Antibody binders against the transcriptional repressor SdpR: seventeen trials in sequence

The target is the transcriptional repressor SdpR, possibly a single domain of it: MRSVSLIFKALGDPTRREILRVLRERDLTPSELLERIHVTQPTLSHHLDILKRADLVEGTRKGQHILYTLNMGVFEMALEYLRTLTVQGDKNDR
The starting binder is an antibody Fv, a heavy chain paired with a light chain: VH: QVQLVQSGSEVKKPGASVKVSCKASGYTFEDYAISWVRQAPGQGLEWMGWILPEVSLTKYGNNLQGRVTVTTDTSTATAYMEVRSLTSDDTAVYYCARSDFRSPSNYMDVWGQGTLVTVSS VL: DVVMTQSPLSLPVTLGQPASISCRSSQSFSRSNERSYINWFQQRPGQSPRRLIYKASNRASGVPDRFSGSGSGTTFTLKISRVEAEDVGIYYCMQHLHSPYTFGQGTKVEIK

This is the structural model for those sequences.
């Protein structure tokens, strides 16, 4: 259950949810995220660390920059986990 | 060396069940999902579902809903796939493959050798 | 369901010549966080599938550089720059973004 716990802890902060919302629009560098999220650079770095440890985002080197992208598979796992807590569906949908 | 080794071929009659095993080695079993894919003779690949052993979480494809159950035994690093109420349309090679949900770079990167299940009257 | 449609379904090729396989999706994968979920697999006769390309354009470990993948949006392409005898088999594209995950129908590559 460690991965699931990290995911929900990471989603518990409104700044991290906003980071994820803007990354849904497109992949962004830390500089581009700073323009959108209106926090200090150390604060953004802290949030990105938490998101990376939860595997909600991935940083990939693109030239001189790191490009952050969403890990959509991790979101699918989290949604499926919630489904098991709230819906008594078909056996094969759990 | 990462490896998935599946159980041997099976011949079944319509209405029976089959359970295919997929034993993993060379990695931490709990860290990866096991995906199941089947291939009818002369046909393409069909995703059946996945299981994430860490939380015993499953997701299934649409075509076998209700007849397929996937499970794991973490102590033996083995995944299982069971298809119930077999028909001749279930004749196929069944594959397991490991998938890392934490990175799209590692999705279905290692496959088992396949298990032929033949359903004939 | 996202439908992945491959073209051609049968591809006879002369040894040493290029081959190109197209895969069209019924839904768009325009952004990099979407096309990261496009894979290509090779299945040689009598063998399990093996992964060739991940994230639409990255070669998997051990895959020769004559293989390349490209595309975004609704169209993805696998190219073999010079076909060798060992390249005979069936090639599948796959998306694993939208459940249920789906494969193309397969393209059978043969030496003519």
């Amino acid at each position: 259950m460690r991965s699931v716990s990290l995911i929900f802890k990471a989603l518990g902060d409104p700044t991290r949810r906003e980071i994820l919302r803007v990354l849904r629009e497109r992949d962004l560098t830390p500089s581009e995220l700073l323009e959108r999220i209106h926090v200090t650079q150390p604060t953004l770095s802290h949030h990105l660390d938490i998101l990376k440890r939860a595997d909600l985002v991935e940083g990939t080197r693109k030239g001189q920059h790191i490009l952050y992208t969403l890990n959509m598979g991790v979101f699918e796992m989290a949604l499926e986990y919630l489904r098991t807590l709230t819906v008594q569906g078909d056996k094969n949908d759990r | 060396q990462v490896q998935l080794v599946q159980s041997g071929s099976e011949v079944k009659k319509p209405g029976a069940s089959v359970k295919v095993s997929c034993k993993a080695s060379g990695y931490t079993f709990e860290d990866y999902a096991i995906s199941w894919v089947r291939q009818a003779p002369g046909q393409g690949l069909e995703w059946m579902g996945w299981i994430l052993p860490e939380v015993s979480l499953t997701k299934y494809g649409n075509n076998l809903q209700g007849r397929v159950t996937v499970t794991t035994d973490t102590s033996t690093a083995t995944a299982y796939m069971e298809v119930r109420s077999l028909t001749s349309d279930d004749t196929a090679v069944y594959y397991c493959a490991r998938s890392d949900f934490r990175s799209p770079s590692n999705y279905m990167d290692v496959w088992g050798q396949g298990t032929l299940v033949t359903v004939s009257s | 369901d996202v439908v992945m449609t491959q073209s051609p379904l049968s591809l006879p090729v002369t040894l040493g010549q290029p081959a190109s396989i197209s895969c069209r999706s019924s839904q768009s994968f325009s952004r990099s966080n979407e096309r990261s979920y496009i894979n290509w697999f090779q299945q040689r006769p009598g063998q399990s599938p093996r992964r060739l390309i991940y994230k639409a354009s990255n070669r998997a470990s051990g895959v020769p550089d004559r293989f390349s993948g490209s595309g975004s949006g609704t169209t993805f392409t696998l190219k073999i720059s010079r076909v060798e005898a060992e390249d005979v088999g069936i090639y599948y594209c796959m998306q694993h973004l939208h459940s249920p995950y789906t494969f193309g129908q397969g393209t059978k590559v043969e030496i003519k």

A structure prediction model produced every structure and every binding outcome described here; nothing was measured. Residues are numbered sequentially along each chain as shown, with H: and L: marking the binder's heavy and light chains; residues without a prefix belong to the target.

Trial 1 combined three light-chain substitutions, L:R31Y, L:Y37V and L:S99T. Computed against the current lead, which was the starting design, the combination came out negative for binding. In the lead, the L:R31 side chain hydrogen-bonded to the backbone of R24 and E25 and rested against E25, although its positive charge sat near that of R24. L:Y37 hydrogen-bonded through its side chain to the backbone of M72 and packed against that residue, while L:S99 made only slight contact with E76. The model could not place the variant with confidence, so its new contacts are unknown. One likely factor is that valine has neither the ring nor the hydrogen-bonding group of L:Y37. The lead was kept.

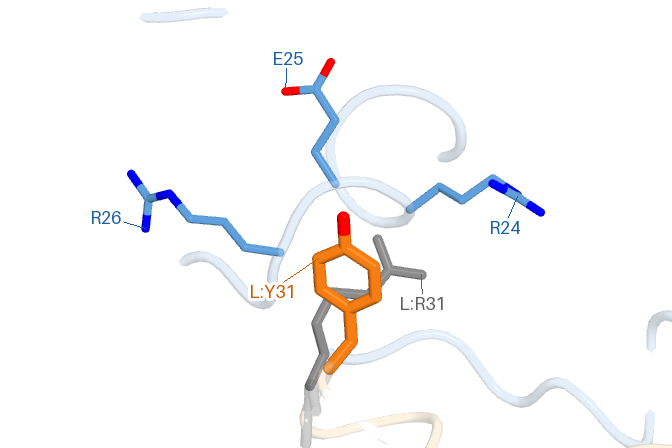
Close-up of L:R31Y, laid onto the earlier design's pose, with target residues R24, E25 and R26. In every panel, a dashed line is a polar contact in that particular model; the text follows the consensus of the predictions, so the two can differ.

Trial 2 tested H:S105K, L:N33R and L:L97E together. The triple mutant was predicted to bind the target far less avidly than the current lead. H:S105 had no steady contact to lose. L:N33 lightly touched a group of residues that included L23, R24, D27 and M72, and L:L97 packed on M72. No trustworthy pose emerged for the variant. Glutamate probably suited position 97 poorly, since it put a charge where a greasy side chain had met the greasy M72. The starting design remained the lead.

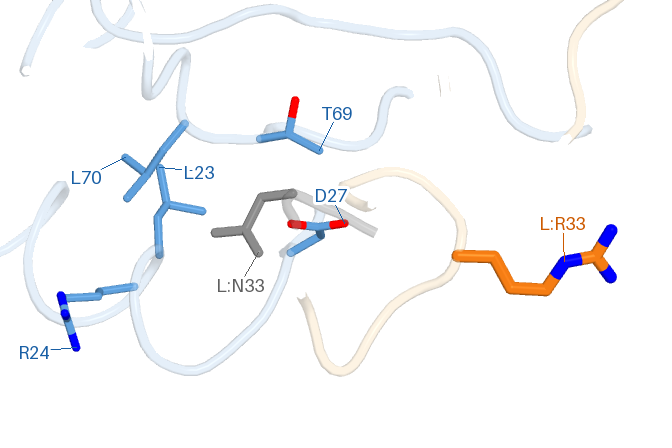
Close-up of L:N33R, laid onto the earlier design's pose, with target residues L23, R24, D27, T69 and L70.

Trial 3 brought together H:L52M, L:Y37N and L:S99L. Against the target, this variant was predicted to perform far worse than the current lead. H:L52 had packed on M77, L:Y37 had held M72 by packing and a hydrogen bond, and L:S99 had grazed E76. The model again gave no reliable view of the replacements. Asparagine is polar but has no aromatic ring, so it may not have filled the place of L:Y37 against M72. None of the three substitutions was kept.

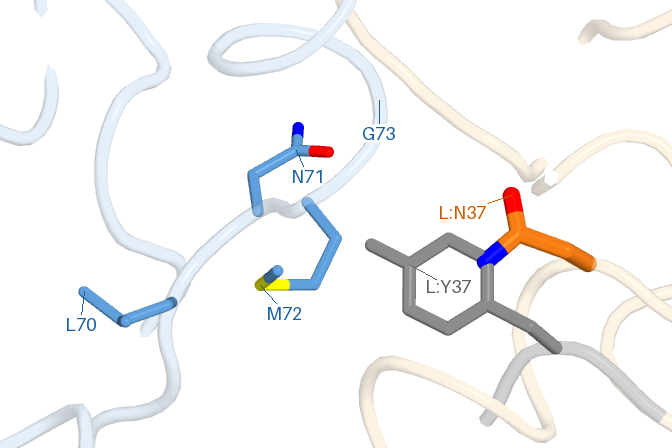
Close-up of L:Y37N with target residues L70, N71, M72 and G73.

Trial 4 concerned H:L52F and H:N106G. This pair was predicted to leave binding to the target about the same. Phenylalanine at position 52 still packed on M77, as leucine had, which is plausible because both side chains are hydrophobic. Position 106 had no steady contact before or after. Elsewhere, H:W50 now packed on E76, H:S103 hydrogen-bonded to E58, and L:N33 reached the backbone of L23, yet these additions brought no predicted gain. The lead did not change.

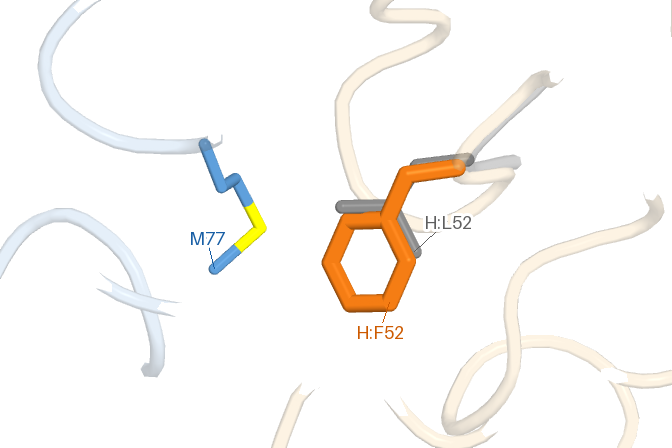
Close-up of H:L52F with target residue M77.

Trial 5 combined H:P104I, L:E34V and L:Y37H. The variant showed much improved predicted binding to the target. H:P104 had only brushed E58 and N71; isoleucine packed on E58, T69 and N71, and its backbone hydrogen-bonded to E58. L:H37 kept both the packing on M72 and the side-chain hydrogen bond to that residue's backbone. Position L:34 touched nothing steadily in either design. Among the other changes, the H:F101 backbone bonded to N71, H:S103 bonded to E58 and L:K55 bonded to T60, while L:R31 no longer packed on E25. The larger greasy surface of isoleucine may have helped, but the trial does not separate the three substitutions. All three were carried forward in the new lead.

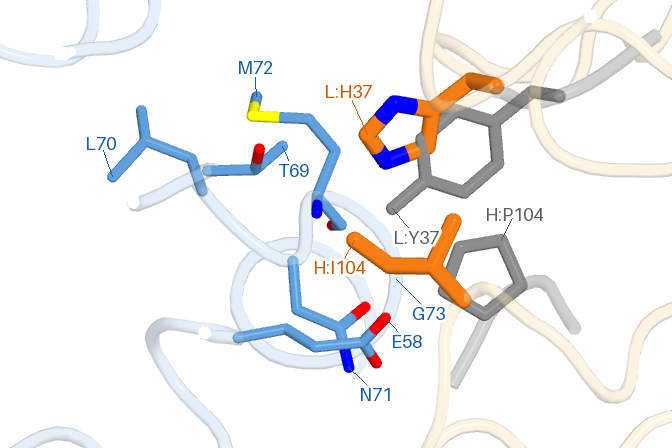
Close-up of L:Y37H and H:P104I with target residues E58, T69, L70, N71, M72 and G73.

Trial 6 paired H:S56G with H:R102Y. The change is thought to leave this binder far less able to bind the target. H:S56 had no steady contact, and neither did its glycine replacement. H:R102 had packed on D55 and bonded to N71 through its backbone, despite lying near the like-charged R2. Tyrosine packed on D55 and M77, but the backbone bond was gone. A hydrogen bond to E58 also passed from H:S103 to H:S105. The loss of a positive charge beside the acidic D55 may have contributed. The lead from trial 5 stood.

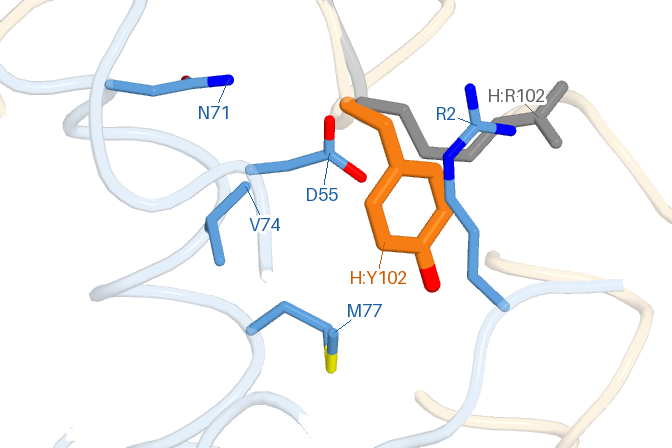
Close-up of H:R102Y with target residues R2, D55, N71, V74 and M77.

Trial 7 joined H:T58K to L:S36I. Computed against the current lead, the pair came out negative for binding. This happened even though contacts were added: H:K58 formed a salt bridge with D93 where threonine had barely met E80, and L:I36 packed on T69. Three further heavy-chain residues, H:Y60, H:V68 and H:T69, made new contacts with N92. The contacts do not explain the predicted loss, and they show that a longer list of interactions is no guarantee of a better binder. Neither substitution was retained.

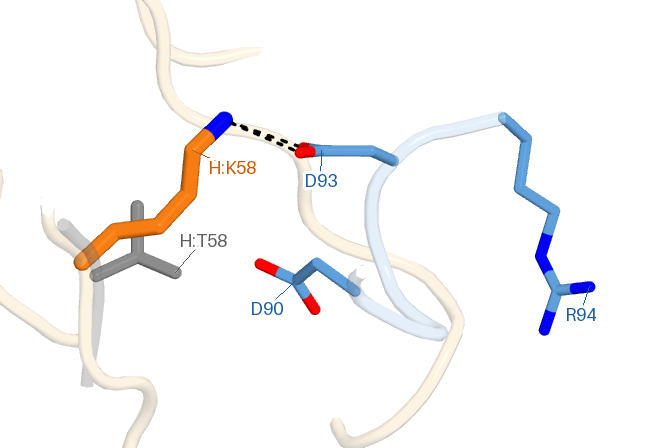
Close-up of H:T58K with target residues D90, D93 and R94.

Trial 8 introduced H:E54R, L:N33I and L:H37M. This mutant was predicted to bind the target far less avidly than the current lead. The H:E54 side chain had bonded to the backbone of M1, L:N33 had made light contacts around D27 and M72, and L:H37 had both packed on and bonded to M72. The variant's own contacts could not be resolved. Methionine is greasy but lacks the polar ring of histidine, which may have cost the link to M72. The lead was unchanged.

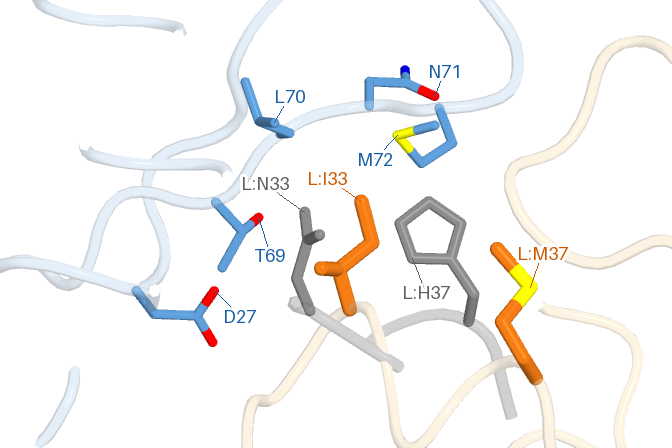
Close-up of L:N33I and L:H37M with target residues D27, T69, L70, N71 and M72.

Trial 9 placed H:Y107H, L:S32R and L:H37S in the lead. Against the target, this variant was predicted to perform far worse than the lead itself. H:Y107 had lightly touched N71 and G73, and L:S32 had lightly touched E25; L:H37 again had the most to lose, at M72. The model offered no dependable picture of the result. Serine can form hydrogen bonds, but it is probably too small to replace the packing of a ring. The three were set aside.

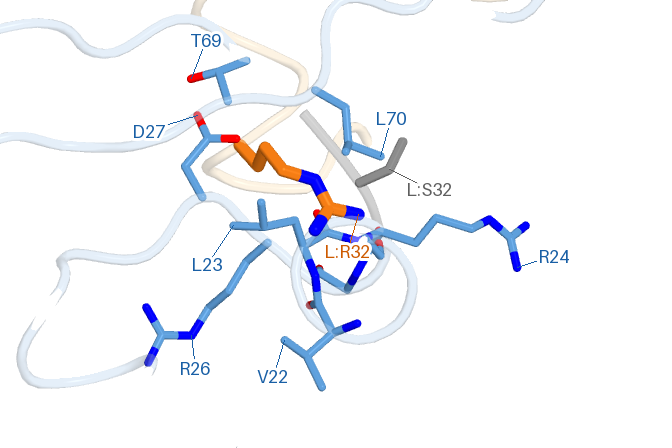
Close-up of L:S32R, laid onto the earlier design's pose, with target residues L20, V22, L23, R24, E25, R26, D27, T69 and L70.

Trial 10 turned to H:S103Y and L:S36F. Together they were predicted to hurt binding to the target badly. H:S103 had hydrogen-bonded to E58, and L:S36 had made faint contact with D27 and T69. How the variant would sit on the target remained unclear. Both substitutions exchanged a small side chain for a large aromatic one, and there may have been too little room. The lead stayed as it was.

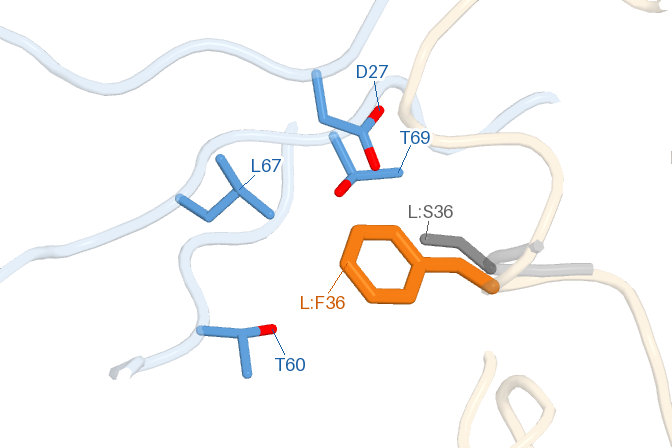
Close-up of L:S36F, laid onto the earlier design's pose, with target residues D27, T60, L67 and T69.

Trial 11 combined H:T58Y, L:K55T and L:Y101H. The variant showed reduced predicted binding to the target. H:Y58 gained packing on K91 and a bond to its backbone, L:H101 bonded to E76, and H:W50 and H:K59 also made new contacts with E76. Against this, L:K55 had formed a salt bridge with E58 and a hydrogen bond to T60, and threonine had no steady contact at all. H:I104 also lost its packing on T69. Threonine carries no charge to pair with E58, which may account for part of the loss. The lead was retained.

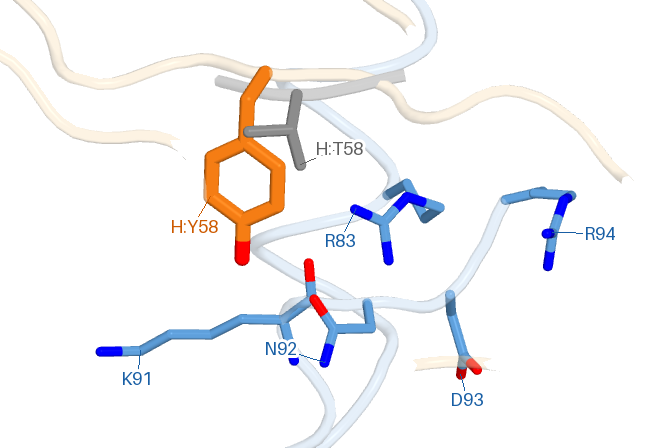
Close-up of H:T58Y with target residues R83, K91, N92, D93 and R94.

Trial 12 tested H:E54L with L:H37E. The pair is thought to leave this binder far less able to bind the target. At stake were the side-chain bond from H:E54 to the backbone of M1 and the contacts of L:H37 with M72. The variant's pose was too uncertain to interpret. Leucine cannot form the side-chain hydrogen bond that glutamate made, a plausible part of the loss. Neither substitution went forward.

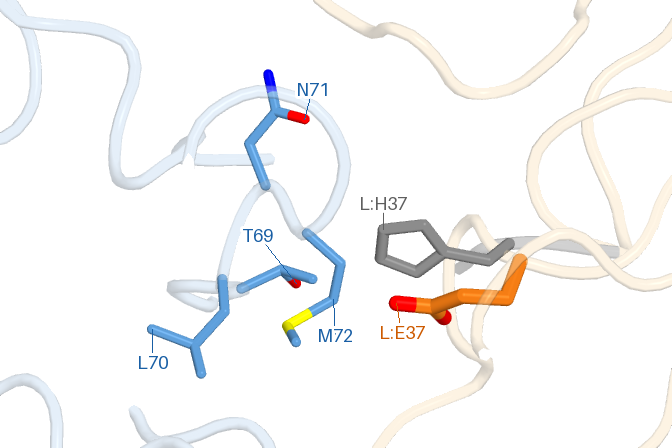
Close-up of L:H37E, laid onto the earlier design's pose, with target residues T69, L70, N71 and M72.

Trial 13 altered two neighbours, H:F101M and H:R102W. Computed against the current lead, the outcome was strongly negative for binding. Both residues had bonded to N71 through their backbones, and H:R102 had also packed on D55. No firm contacts could be assigned to the variant. As with tyrosine in trial 6, tryptophan removed the positive charge beside D55, which may have mattered. The lead held.

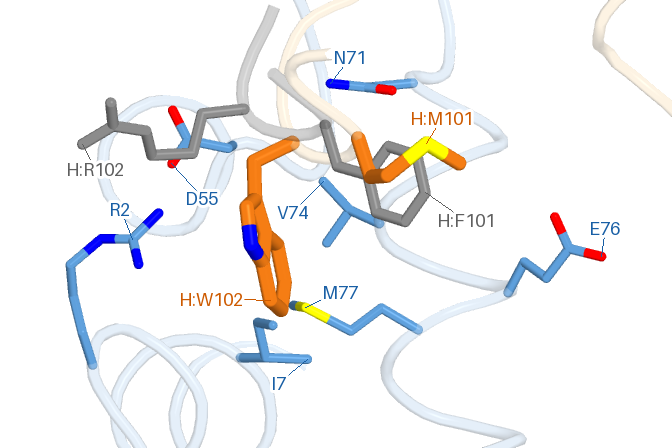
Close-up of H:R102W and H:F101M, laid onto the earlier design's pose, with target residues R2, I7, D55, N71, V74, E76 and M77.

Trial 14 combined H:E54D, H:D100G and H:S103V. This mutant was predicted to bind the target far less avidly than the current lead. H:E54 had bonded to the backbone of M1 and H:S103 to E58, whereas H:D100 had no steady contact. The variant could not be positioned reliably. Valine's side chain cannot hydrogen-bond, so the link from position 103 to E58 was probably lost. The lead was not replaced.

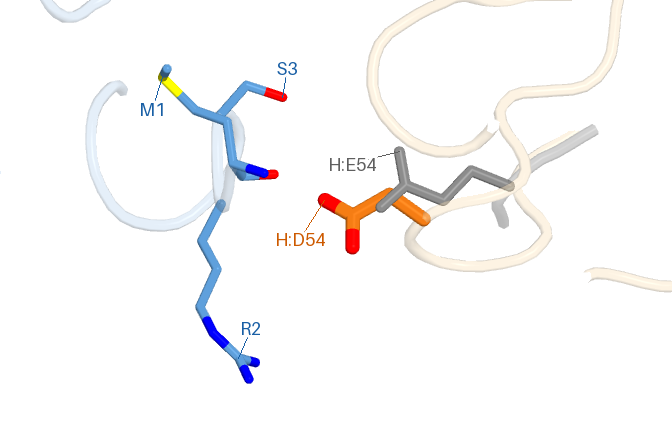
Close-up of H:E54D with target residues M1, R2 and S3.

Trial 15 joined L:S36K to L:Y101F. Against the target, the variant was predicted to perform far worse than the current lead. Yet L:K36 formed a salt bridge with D27, L:F101 touched E76 as faintly as tyrosine had, and L:R31 now packed on R24. H:I104 lost its packing on T69, and L:K55 lost its bond to T60. Those losses may have contributed, but they do not clearly explain so large a drop. Both substitutions were dropped.

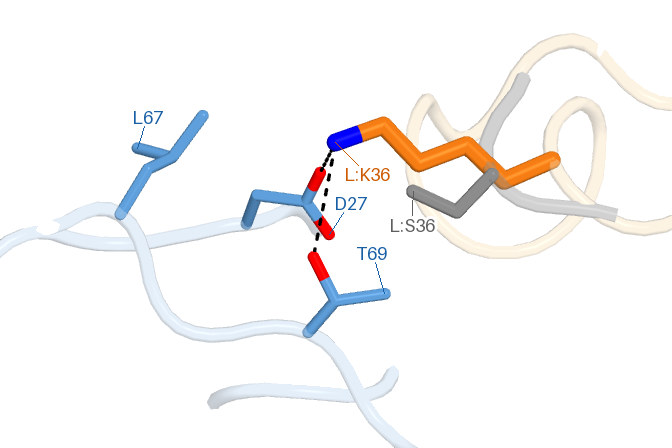
Close-up of L:S36K with target residues D27, L67 and T69.

Trial 16 examined H:N106G and L:L97F. The pair was predicted to help binding to the target, by a plain margin. L:F97 packed on both R24 and M72, where leucine had packed on M72 alone. L:S32 gained a hydrogen bond to R24, and L:N33 gained a backbone-to-backbone bond with R24 and packing on E25. Position 106 still made no steady contact. The broader aromatic side chain of phenylalanine may explain the wider packing, though the pair was not tested apart. Both substitutions joined the three from trial 5 in the new lead.

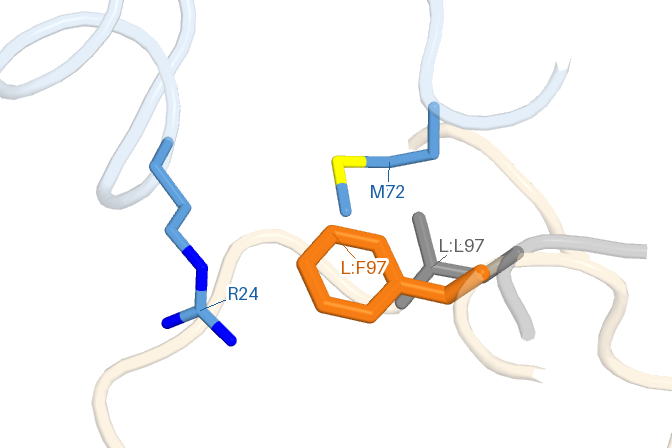
Close-up of L:L97F with target residues R24 and M72.

Trial 17 made two substitutions in that lead, L:R31D and L:K55S. The variant showed greatly reduced predicted binding to the target. L:R31 had only grazed E25, and aspartate had no steady contact. L:K55 lost its salt bridge with E58 and its bond to T60, and the new contacts of L:S32 and L:N33 with R24 and E25 disappeared too. Serine, like threonine in trial 11, has no charge to offer E58, a likely part of the loss. The lead from trial 16 was kept.

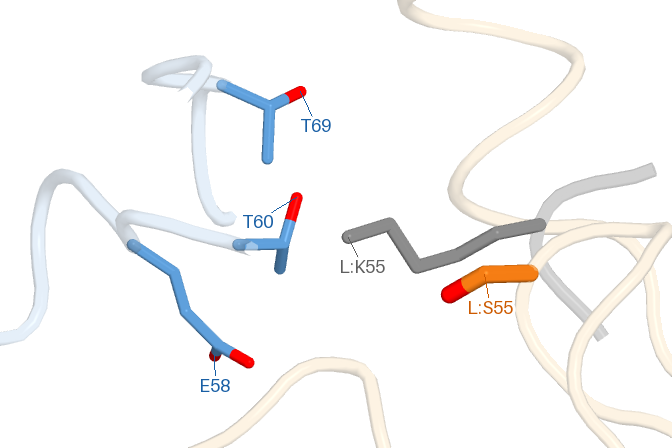
Close-up of L:K55S with target residues E58, T60 and T69.

The overall best design was therefore the lead from trial 16, which carries H:P104I, H:N106G, L:E34V, L:Y37H and L:L97F and is predicted to bind far better than the starting antibody: VH: QVQLVQSGSEVKKPGASVKVSCKASGYTFEDYAISWVRQAPGQGLEWMGWILPEVSLTKYGNNLQGRVTVTTDTSTATAYMEVRSLTSDDTAVYYCARSDFRSISGYMDVWGQGTLVTVSS VL: DVVMTQSPLSLPVTLGQPASISCRSSQSFSRSNVRSHINWFQQRPGQSPRRLIYKASNRASGVPDRFSGSGSGTTFTLKISRVEAEDVGIYYCMQHFHSPYTFGQGTKVEIK

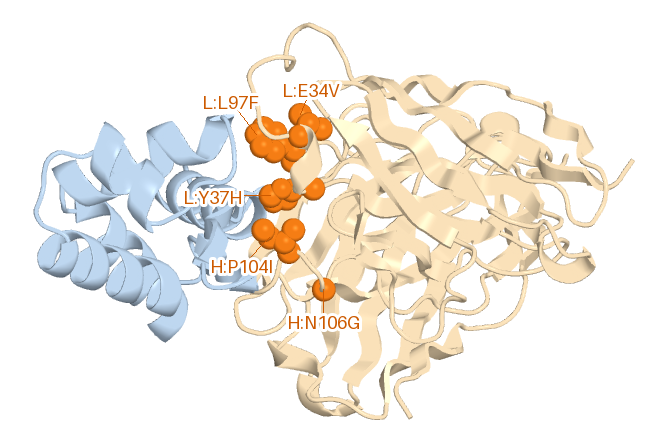
The whole final complex, with the target pale blue, the binder pale orange, and the side chains that differ from the start shown as orange spheres.

Taken together, the predictions favor a binder that meets this target with a few well-matched side chains. Around M72, they favor an aromatic residue that can also hydrogen-bond at L:37: tyrosine and histidine both held this site, while valine, asparagine, methionine, serine and glutamate all appeared in losing combinations. Beside it, L:97 appears to want a greasy side chain, with phenylalanine reaching R24 as well as M72, and a negative charge there is best avoided. At E58, a lysine at L:55 is favored, since both uncharged replacements came with predicted losses.

On the heavy chain, isoleucine at H:104 packs on E58, T69 and N71, and arginine at H:102 sits beside D55. H:54 is best left as glutamate and H:103 as serine, as every replacement tried there accompanied a large predicted loss. Hydrophobic residues at H:52 and H:57 and a lysine at H:59 suit the stretch formed by M77, E80 and Y81; at H:52, phenylalanine did as well as leucine in its one trial. Larger side chains at L:36 and H:58 are worth avoiding, even when they appear to add contacts. Most of these substitutions were tested in combination, so each lesson about a single position remains provisional.